# Side-chain swaps in a minibinder against a bacterial SnoaL-like protein

A tyrosine on a loop, flanked by proline and glycine, is the most distinctive residue of the site studied here. It belongs to a bacterial SnoaL-like domain-containing protein, and the rest of the site lies mainly on strands bearing a mixture of hydrophobic and polar side chains. The structures, and all verdicts on whether a swap helped, harmed or preserved binding, came from computation rather than measurement.

Target sequence: MTESDFKEWLEKYLRPQEQRSADKIKEIFAEDGVYWWGPYGEPRQGVNAIYEHHRNALSHQEDIHYSYEILATTEAYGLARFYLKIKDHNPGAPNRYEGIFMVHLNEENKCTLFEEWYNFTTVDE

Starting design, a 93-residue helical minibinder: MRFLSDSDAEEFEERYDEFLQAGRELVEVAAQSRDEGDREAYQEARRDFMNALMDLLELIYRSENPEIRRQFRPVIAILRAVRRVVRRFRRRH

Here is the predicted structure of the unmutated complex.
């Protein structure tokens, strides 16, 4: 993949989420895509499971802001460092995340494998 | 090649060793952590591993040395192997 293709994909993935919308998920993930959320959780398999995961997470988040820096692109994978700031309605939930996205795109620029690895903390507001 | 002479090559070797050591420690803590009481030790080991990974990947990305840049793929393979081993110890739900 090119860095430009990866950047376009990340924008389609992240910017709707800042508006609390999961609507783009079904357009940018492959039907049989695999999504690894968090460092060691169970993966979500298939675009509908990926959609429901994001919809559920967004339902208790607001003031969502992502930033990222593309670290590498290869033929198979893109790698980005990300930072996330949110307000989460769940008691005791983290409000700052940082980590990496590893993203594999097919020839249609749809994600077939998404992996995120992150640290998190709670900053007093 | 074993004799990388630029400063990035020396820094790569140090960060790579730290990444491998942090991965071994995470696997060890995961294997020993059988209950809720060790959750803090596991979270600390996980955090240390993720920090070591991010530092190493940042060096790989910024390097002009093509041999260092090629290490992106084996580093990702190691990351996935560590995840696979840790998941076996942490029970899946």
């Amino acid at each position: 993949m090119t860095e430009s293709d990866f950047k376009e994909w990340l924008e389609k993935y992240l910017r709707p989420q800042e508006q609390r919308s999961a609507d783009k998920i079904k357009e940018i993930f492959a039907e049989d895509g695999v999504y690894w959320w968090g460092p060691y959780g169970e993966p979500r398999q298939g675009v509908n499971a990926i959609y429901e995961h994001h919809r559920n997470a967004l339902s208790h988040q607001e003031d969502i802001h992502y930033s990222y820096e593309i670290l590498a692109t290869t033929e198979a994978y893109g790698l980005a460092r990300f930072y996330l700031k949110i307000k989460d309605h769940n008691p005791g939930a983290p409000n700052r995340y940082e980590g990496i996205f590893m993203v594999h795109l097919n020839e249609e620029n749809k994600c077939t494998l998404f992996e995120e690895w992150y640290n998190f903390t709670t900053v007093d507001e | 090649m074993r004799f990388l002479s630029d400063s990035d090559a020396e820094e790569f070797e140090e960060r790579y060793d730290e990444f491998l050591q942090a991965g071994r420690e995470l696997v060890e803590v995961a294997a020993q952590s059988r209950d809720e009481g060790d959750r803090e030790a596991y979270q600390e080991a996980r955090r240390d591993f993720m920090n070591a990974l991010m530092d190493l990947l940042e060096l790989i990305y910024r390097s002009e040395n093509p041999e260092i840049r090629r290490q992106f793929r084996p580093v990702i393979a190691i990351l996935r192997a560590v995840r696979r081993v840790v998941r076996r110890f942490r029970r899946r739900h």

The binder met the strands chiefly through helices 2 and 3, and all three of its helices reached target Tyr40 on the loop. Each mutant was made from the running best, initially the starting design, and compared with it. All swapped residues belong to the binder.

## Gln32Arg

Gln32, in helix 1, had no steady contact with the target. Replacing it was predicted to be neutral, and the starting design remained the running best. Arginine found no lasting partner either, so its charge probably had little to act on.

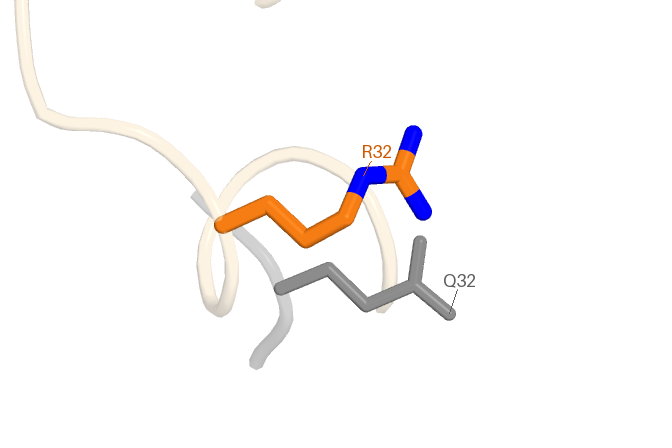
Gln32Arg, with no target residue near enough to draw; close-ups show old side chains in gray, new ones in orange and target residues in blue. Dashes in these pictures mark polar contacts in a single prediction; the description keeps to bonds found in a majority of the models.

## Arg47Ala/Met54Phe

In helix 2, Arg47 lay against target Asn119, and Met54 against target Gly99 and Ile100. The double mutant was predicted to bind better and became the running best.

Ala47 made a backbone hydrogen bond to Asn119. Phe54 kept the methionine's partners and added target Arg81, Glu98 and Asn119. Elsewhere, binder Met50 gained packing with target Tyr118 and binder Arg80 with target Trp117, while binder Arg87 hydrogen-bonded to the backbone of target Gly41. A flat ring plausibly suits the space left by Gly99, which has no side chain, but neither swap could be credited alone.

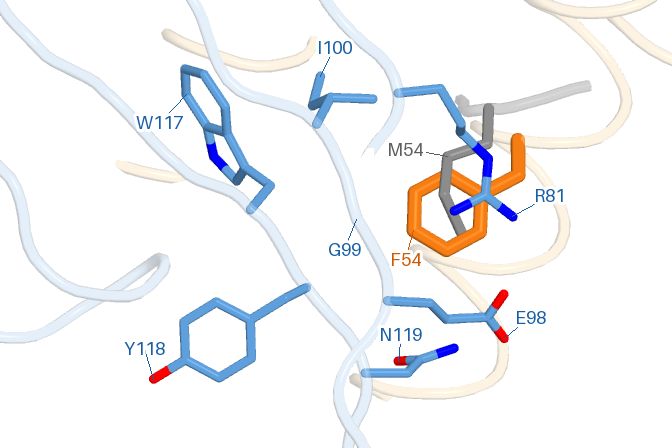
Met54Phe among target Arg81, Glu98, Gly99, Ile100, Trp117, Tyr118 and Asn119.

## Met50Asn

Met50, in helix 2, rested on target Trp117, Tyr118 and Asn119. The mutant was expected to be a stronger binder, and the swap was carried forward.

Asn50 hydrogen-bonded to the Tyr118 backbone and to Asn119, against which it also packed. Binder Leu53 now touched Trp117, while binder Arg80 ceased to. This stretch of target strand appeared to offer polar groups that a short amide could satisfy better than methionine.

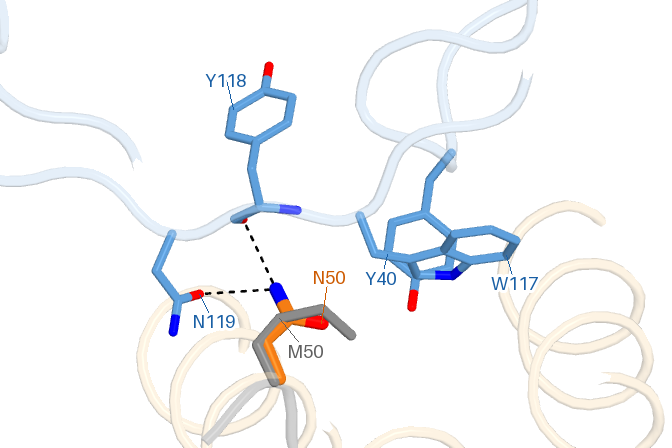
Met50Asn with target Tyr40, Trp117, Tyr118 and Asn119.

## Leu79Trp/Arg80Lys

In helix 3, binder Leu79 contacted target Trp117, while Arg80 formed a hydrogen bond to target His104 and a salt bridge with target Glu115. Together the swaps were predicted to be severely damaging, and both were discarded.

Trp79 spread over target Leu79, Ile100, Met102 and Trp117, but Lys80 only packed against Met102, without either of the arginine's polar links. Helix 2 gained contacts with target Tyr40 yet lost others with Glu98, Trp117 and Asn119. The bulky indole may have shifted the helices, or the lost links may have mattered more.

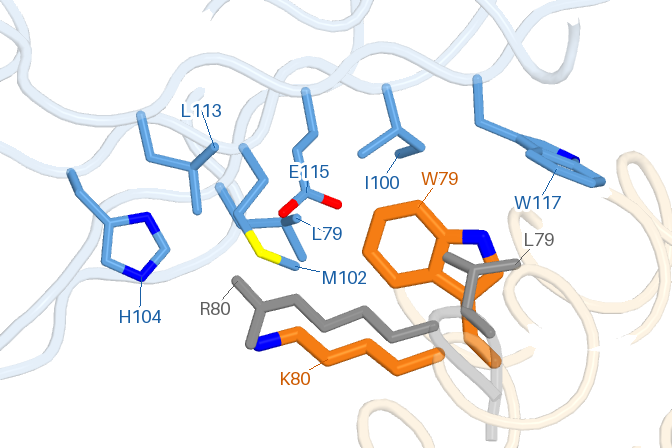
Leu79Trp/Arg80Lys with target Leu79, Ile100, Met102, His104, Glu115 and Trp117.

## Phe49Met/Phe54Met

In helix 2, Phe49 only grazed target Tyr40, whereas Phe54 covered target Arg81, Glu98, Gly99, Ile100, Tyr118 and Asn119. This mutant was predicted to bind far more weakly and was set aside.

Met49 remained marginal, and Met54 retained only Arg81, Gly99 and Ile100. Binder Leu26 gained packing with Tyr40, but binder Arg80 lost its bond to target His104. Reduced coverage at position 54 was a likely cause, although removing Phe49 might also have disturbed the binder's own fold.

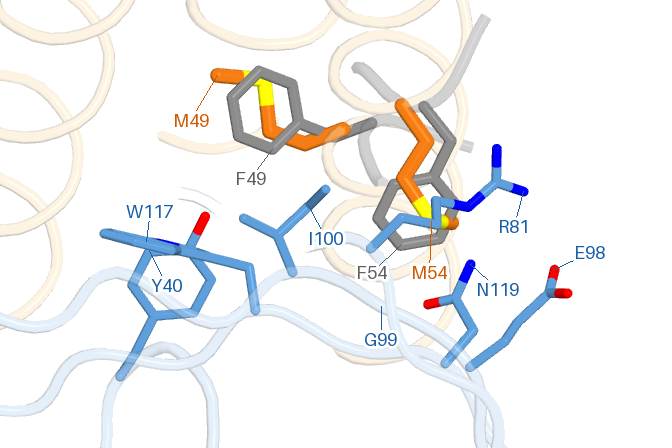
Phe49Met/Phe54Met with target Tyr40, Arg81, Glu98, Gly99, Ile100, Trp117 and Asn119.

## Arg80Phe

Here Arg80, the partner of target His104 and Glu115, was changed alone. The swap was predicted to be strongly deleterious and was not kept. The mutant could not be placed reliably on the target, so no new contacts could be described. Phenylalanine cannot donate a hydrogen bond, and may have covered the Glu115 carboxylate without satisfying it.

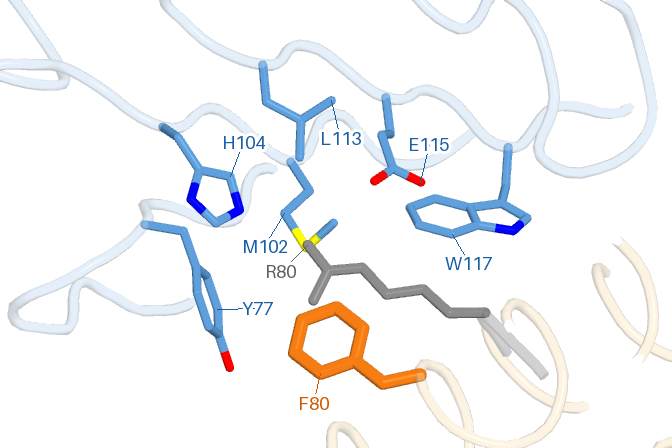
Arg80Phe with target Tyr77, Met102, His104, Leu113, Glu115 and Trp117.

## Tyr61Ala

Tyr61, in helix 2, leaned on target Glu69 and Leu71 and hydrogen-bonded to the glutamate. The alanine mutant was predicted to bind more tightly and took over as the running best.

Ala61 kept only the Leu71 contact, while binder Phe54 gained packing with target Trp117. The contacts did not fully explain the result, though removing a large ring may have let the helix settle more favorably.

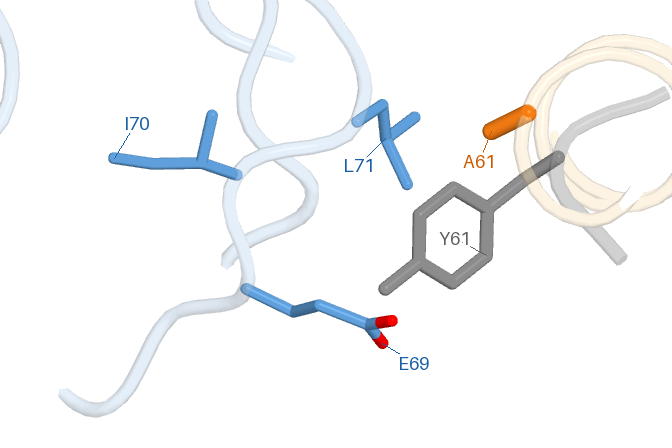
Tyr61Ala beside target Glu69, Ile70 and Leu71.

## Phe49Trp/Phe54Val

Phe49 still just brushed target Tyr40, and Phe54 lay across target Arg81, Glu98, Gly99, Ile100, Trp117 and Tyr118. A much weaker binder was expected from this pair of swaps, so neither was retained.

No dependable bound arrangement emerged. Valine is probably too short to cover the ring's patch and is less suited to a helix, while tryptophan may have crowded position 49. Because both positions again changed together, their effects remained entangled.

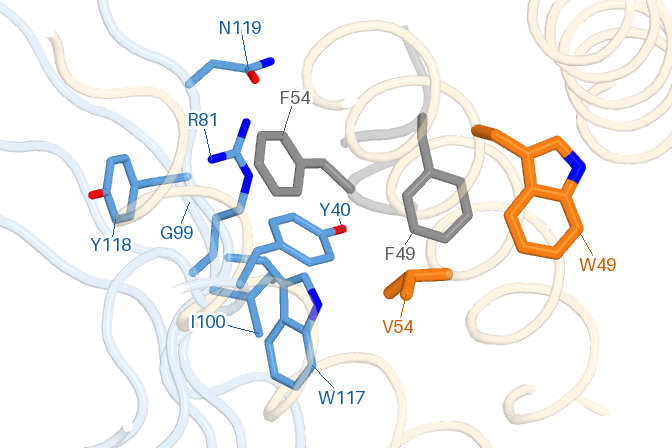
Phe49Trp/Phe54Val laid onto the earlier design's pose, with target Tyr40, Arg81, Gly99, Ile100, Trp117, Tyr118 and Asn119.

## Ala47Phe/Arg62Lys

In helix 2, Ala47 bonded to target Asn119 through its backbone, and Arg62 had no regular target partner. The pair was predicted to be tolerated, leaving the running best unchanged.

Phe47 preserved the bond and packed against Asn119, while Lys62 stayed unengaged. Binder Phe54 also gained contact with Asn119, and binder Arg87 with the target Gly41 backbone. These additions apparently contributed little.

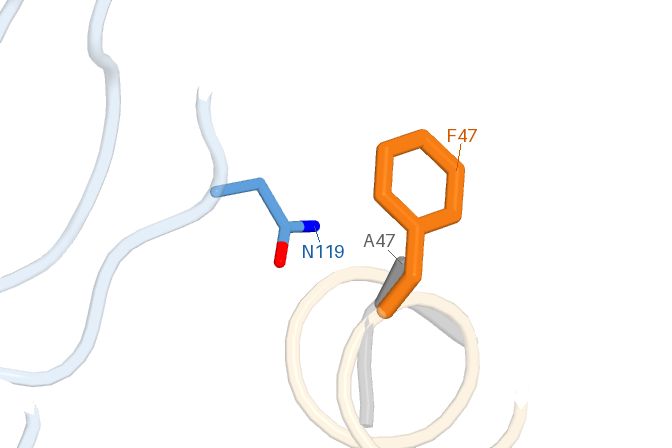
Ala47Phe next to target Asn119.

## Leu26Tyr

Leu26, in helix 1, made only glancing contact with target Tyr40. With tyrosine in its place, the design was predicted to bind worse, and leucine was kept.

Tyr26 did pack against Tyr40, but binder Arg83 and Arg87 both stopped doing so, and Arg87 lost its hydrogen bond to the Tyr40 backbone. The new ring seemed to compete with helix 3 for the loop.

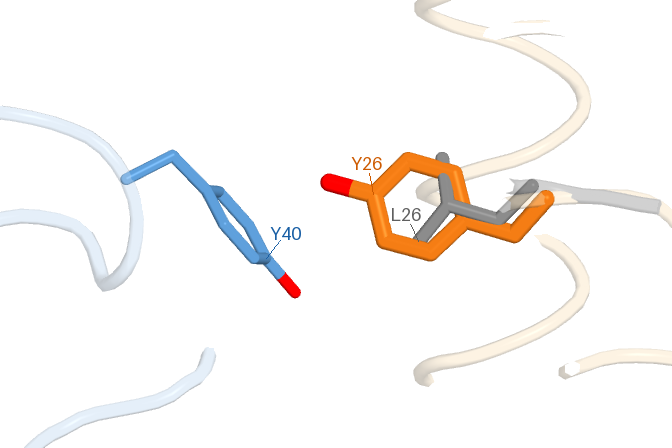
Leu26Tyr beside target Tyr40.

## Ala47Phe

Ala47, with its backbone bond to target Asn119, was next swapped alone. Predicted binding was about the same, and alanine stayed.

Phe47 again kept the bond, and it and binder Phe54 both gained packing with Asn119. Binder Arg87 exchanged its hydrogen bond to the target Tyr40 backbone for one to Gly41. A main-chain interaction can survive very different side chains, which probably explained the tolerance.

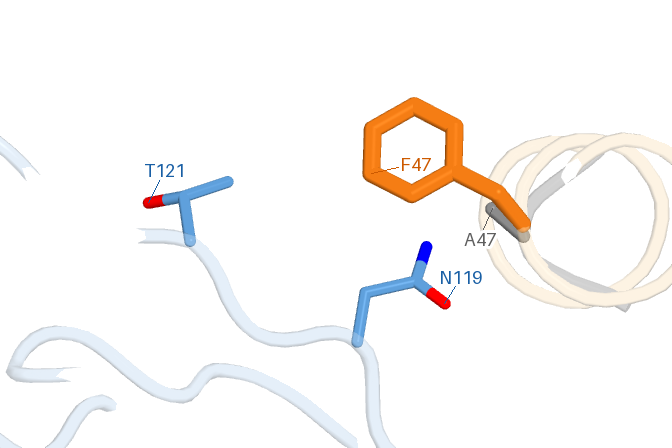
Ala47Phe with target Asn119 and Thr121.

## Arg46His

Arg46, in helix 2, lay against target Tyr40. Histidine here was predicted to be deleterious and was not adopted.

His46 still contacted Tyr40, but the bond between binder Ala47 and target Asn119 disappeared, and binder Ile76 shifted from target Tyr77 to target Leu79. The shorter, stiffer side chain may have altered how the whole binder sat.

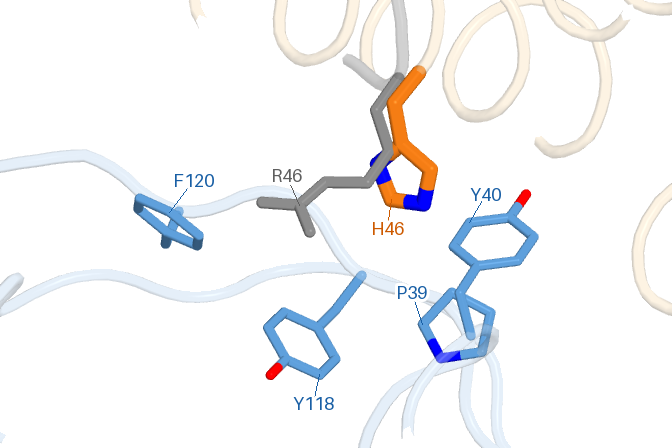
Arg46His with target Pro39, Tyr40, Tyr118 and Phe120.

## Tyr42Leu

Tyr42, in helix 2, by now scarcely reached target Tyr40. The mutant was predicted to bind about as well as the running best, which it did not replace. Leu42 made no steady target contact, suggesting that the tyrosine's touch had been dispensable.

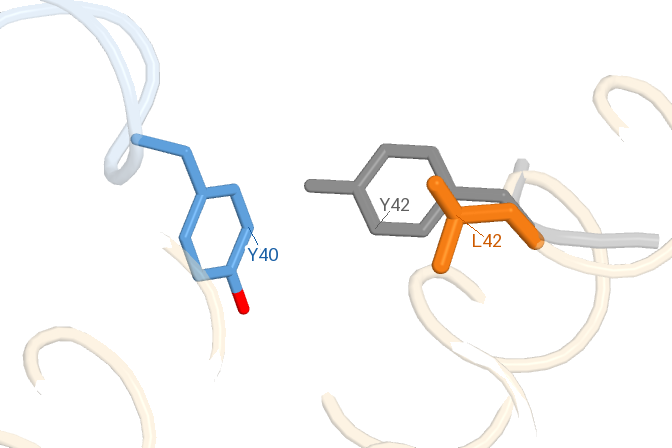
Tyr42Leu near target Tyr40.

## Leu57Ile

Leu57, in helix 2, packed against target Ile100. Its isomer was predicted to be tolerated but brought no advantage, so leucine remained. Ile57 met the same partner, and this hydrophobic contact seemed indifferent to where the side chain branched.

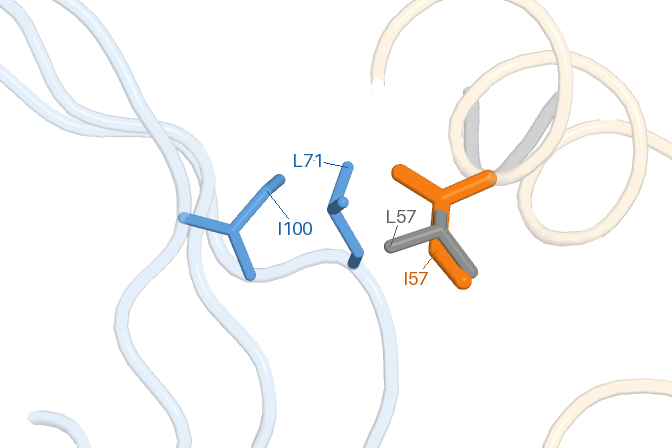
Leu57Ile with target Leu71 and Ile100.

## Glu64Asp

Glu64 sat in a binder loop without a consistent target contact. Shortening it was predicted to be neutral, and the swap was dropped. Asp64 preserved the charge and likewise stayed clear of the target, which probably accounted for the result.

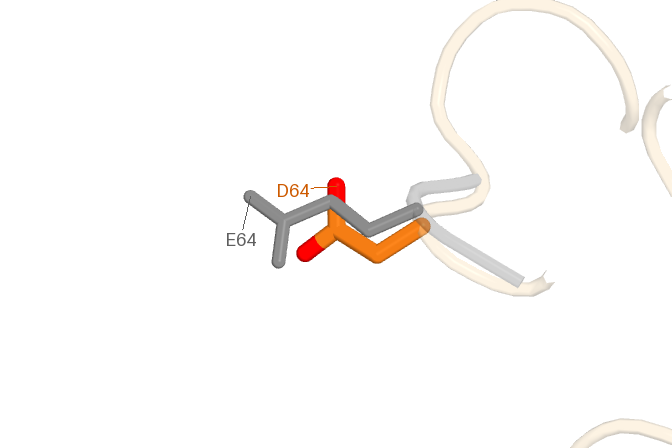
Glu64Asp, with no target residue close enough to show.

## Gln43Met

Gln43, in helix 2, skimmed target Phe120. The mutant was expected to be neither a stronger nor a weaker binder and was not carried forward. Met43 did pack against Phe120, a chemically reasonable pairing, but the contact may have been too exposed to add much.

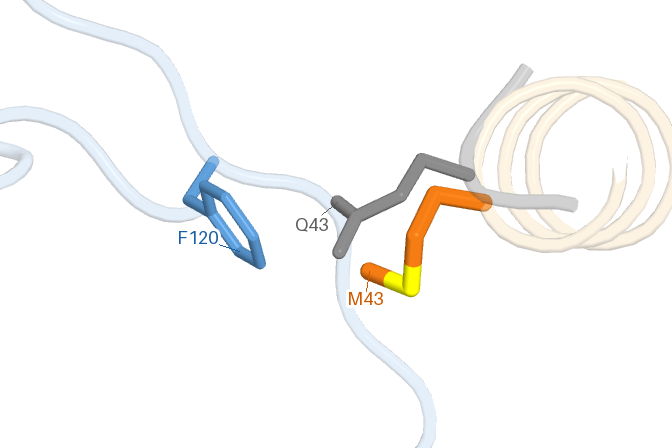
Gln43Met beside target Phe120.

## Arg80Tyr

Arg80 still held its hydrogen bond to target His104 and salt bridge with target Glu115. Tyrosine was predicted to be tolerated, and the running best kept its arginine.

Tyr80 hydrogen-bonded to Glu115 and packed against it and target Met102 and Trp117. Elsewhere, binder Leu53 reached target Ile100, binder Arg87 moved its hydrogen bond from the target Tyr40 backbone to Gly41, and binder Ile76 and Arg83 lost target Tyr77 and Trp36, respectively.

Tyrosine differs from phenylalanine only by a hydroxyl, which suggested that a bond to Glu115 mattered more than positive charge, although the two were tried in slightly different backgrounds. Lysine, tested only alongside Leu79Trp, had not made that bond.

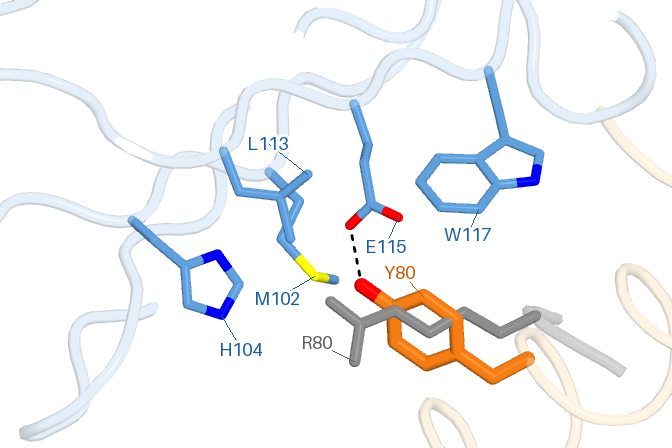
Arg80Tyr with target Met102, His104, Leu113, Glu115 and Trp117.

## Arg91Gln

Arg91, near the end of helix 3, had only a marginal contact with target Glu42. The swap left predicted binding essentially unchanged and was not kept. Gln91 hydrogen-bonded to Glu42, but such a bond at the rim probably gained little over bonding to water.

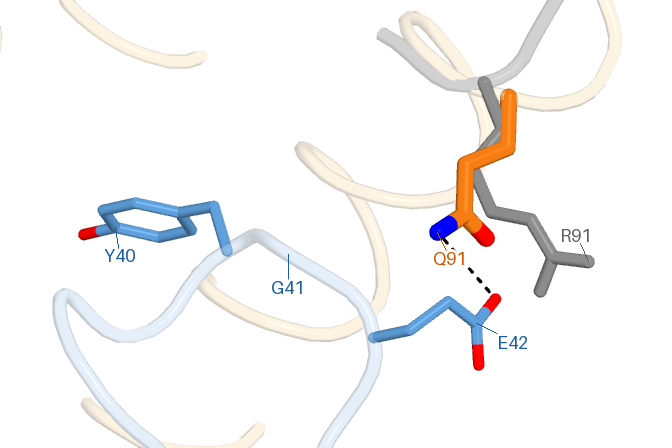
Arg91Gln with target Tyr40, Gly41 and Glu42.

## The best design and what the target favors

The best design carried Arg47Ala/Met50Asn/Met54Phe/Tyr61Ala, all in helix 2. It had a confidently modelled interface and was predicted to bind far better than the starting design.

Its sequence: MRFLSDSDAEEFEERYDEFLQAGRELVEVAAQSRDEGDREAYQEARADFNNALFDLLELIARSENPEIRRQFRPVIAILRAVRRVVRRFRRRH

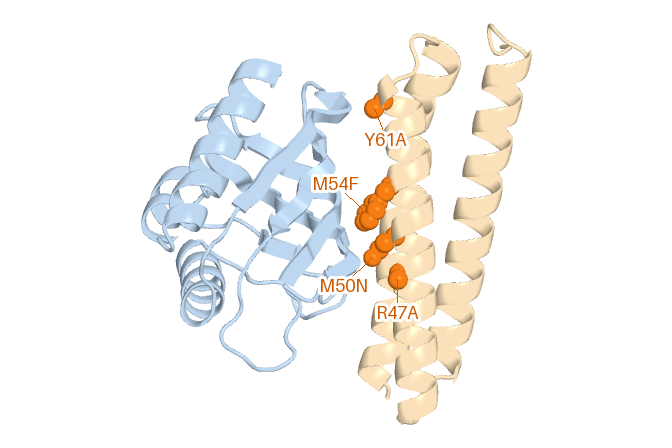
The whole final complex, with the target in pale blue, the binder in pale orange and side chains that differ from the start as orange spheres.

Along helix 2, the predictions favored a short amide at binder position 50, bonding to the target Tyr118 backbone and Asn119, and alanine over tyrosine at 61, beside target Leu71. The best design also had a broad aromatic ring at 54 over target Gly99 and Ile100, although that swap was never isolated. Binder Asn51 bonded to Asn119, and binder Glu58 paired with target Arg81. Position 57 accepted leucine or isoleucine, and 47 alanine or phenylalanine.

Along helix 3, the predictions favored a side chain at 80 that bonded to target Glu115, either arginine or tyrosine. Binder Phe72, Ile76 and Leu79 supplied hydrophobic packing on the strands. Binder Arg83 and Arg87 formed salt bridges with target Glu115 and Glu42 and, with binder Arg46 and Val86, surrounded target Tyr40.

The predictions argued against phenylalanine at 80, tyrosine at 26, histidine at 46, the Leu79Trp/Arg80Lys pair, and replacing Phe49 and Phe54 together. Swaps at the peripheral positions 32, 42, 43, 62, 64 and 91 offered no predicted gain, even where they added a contact.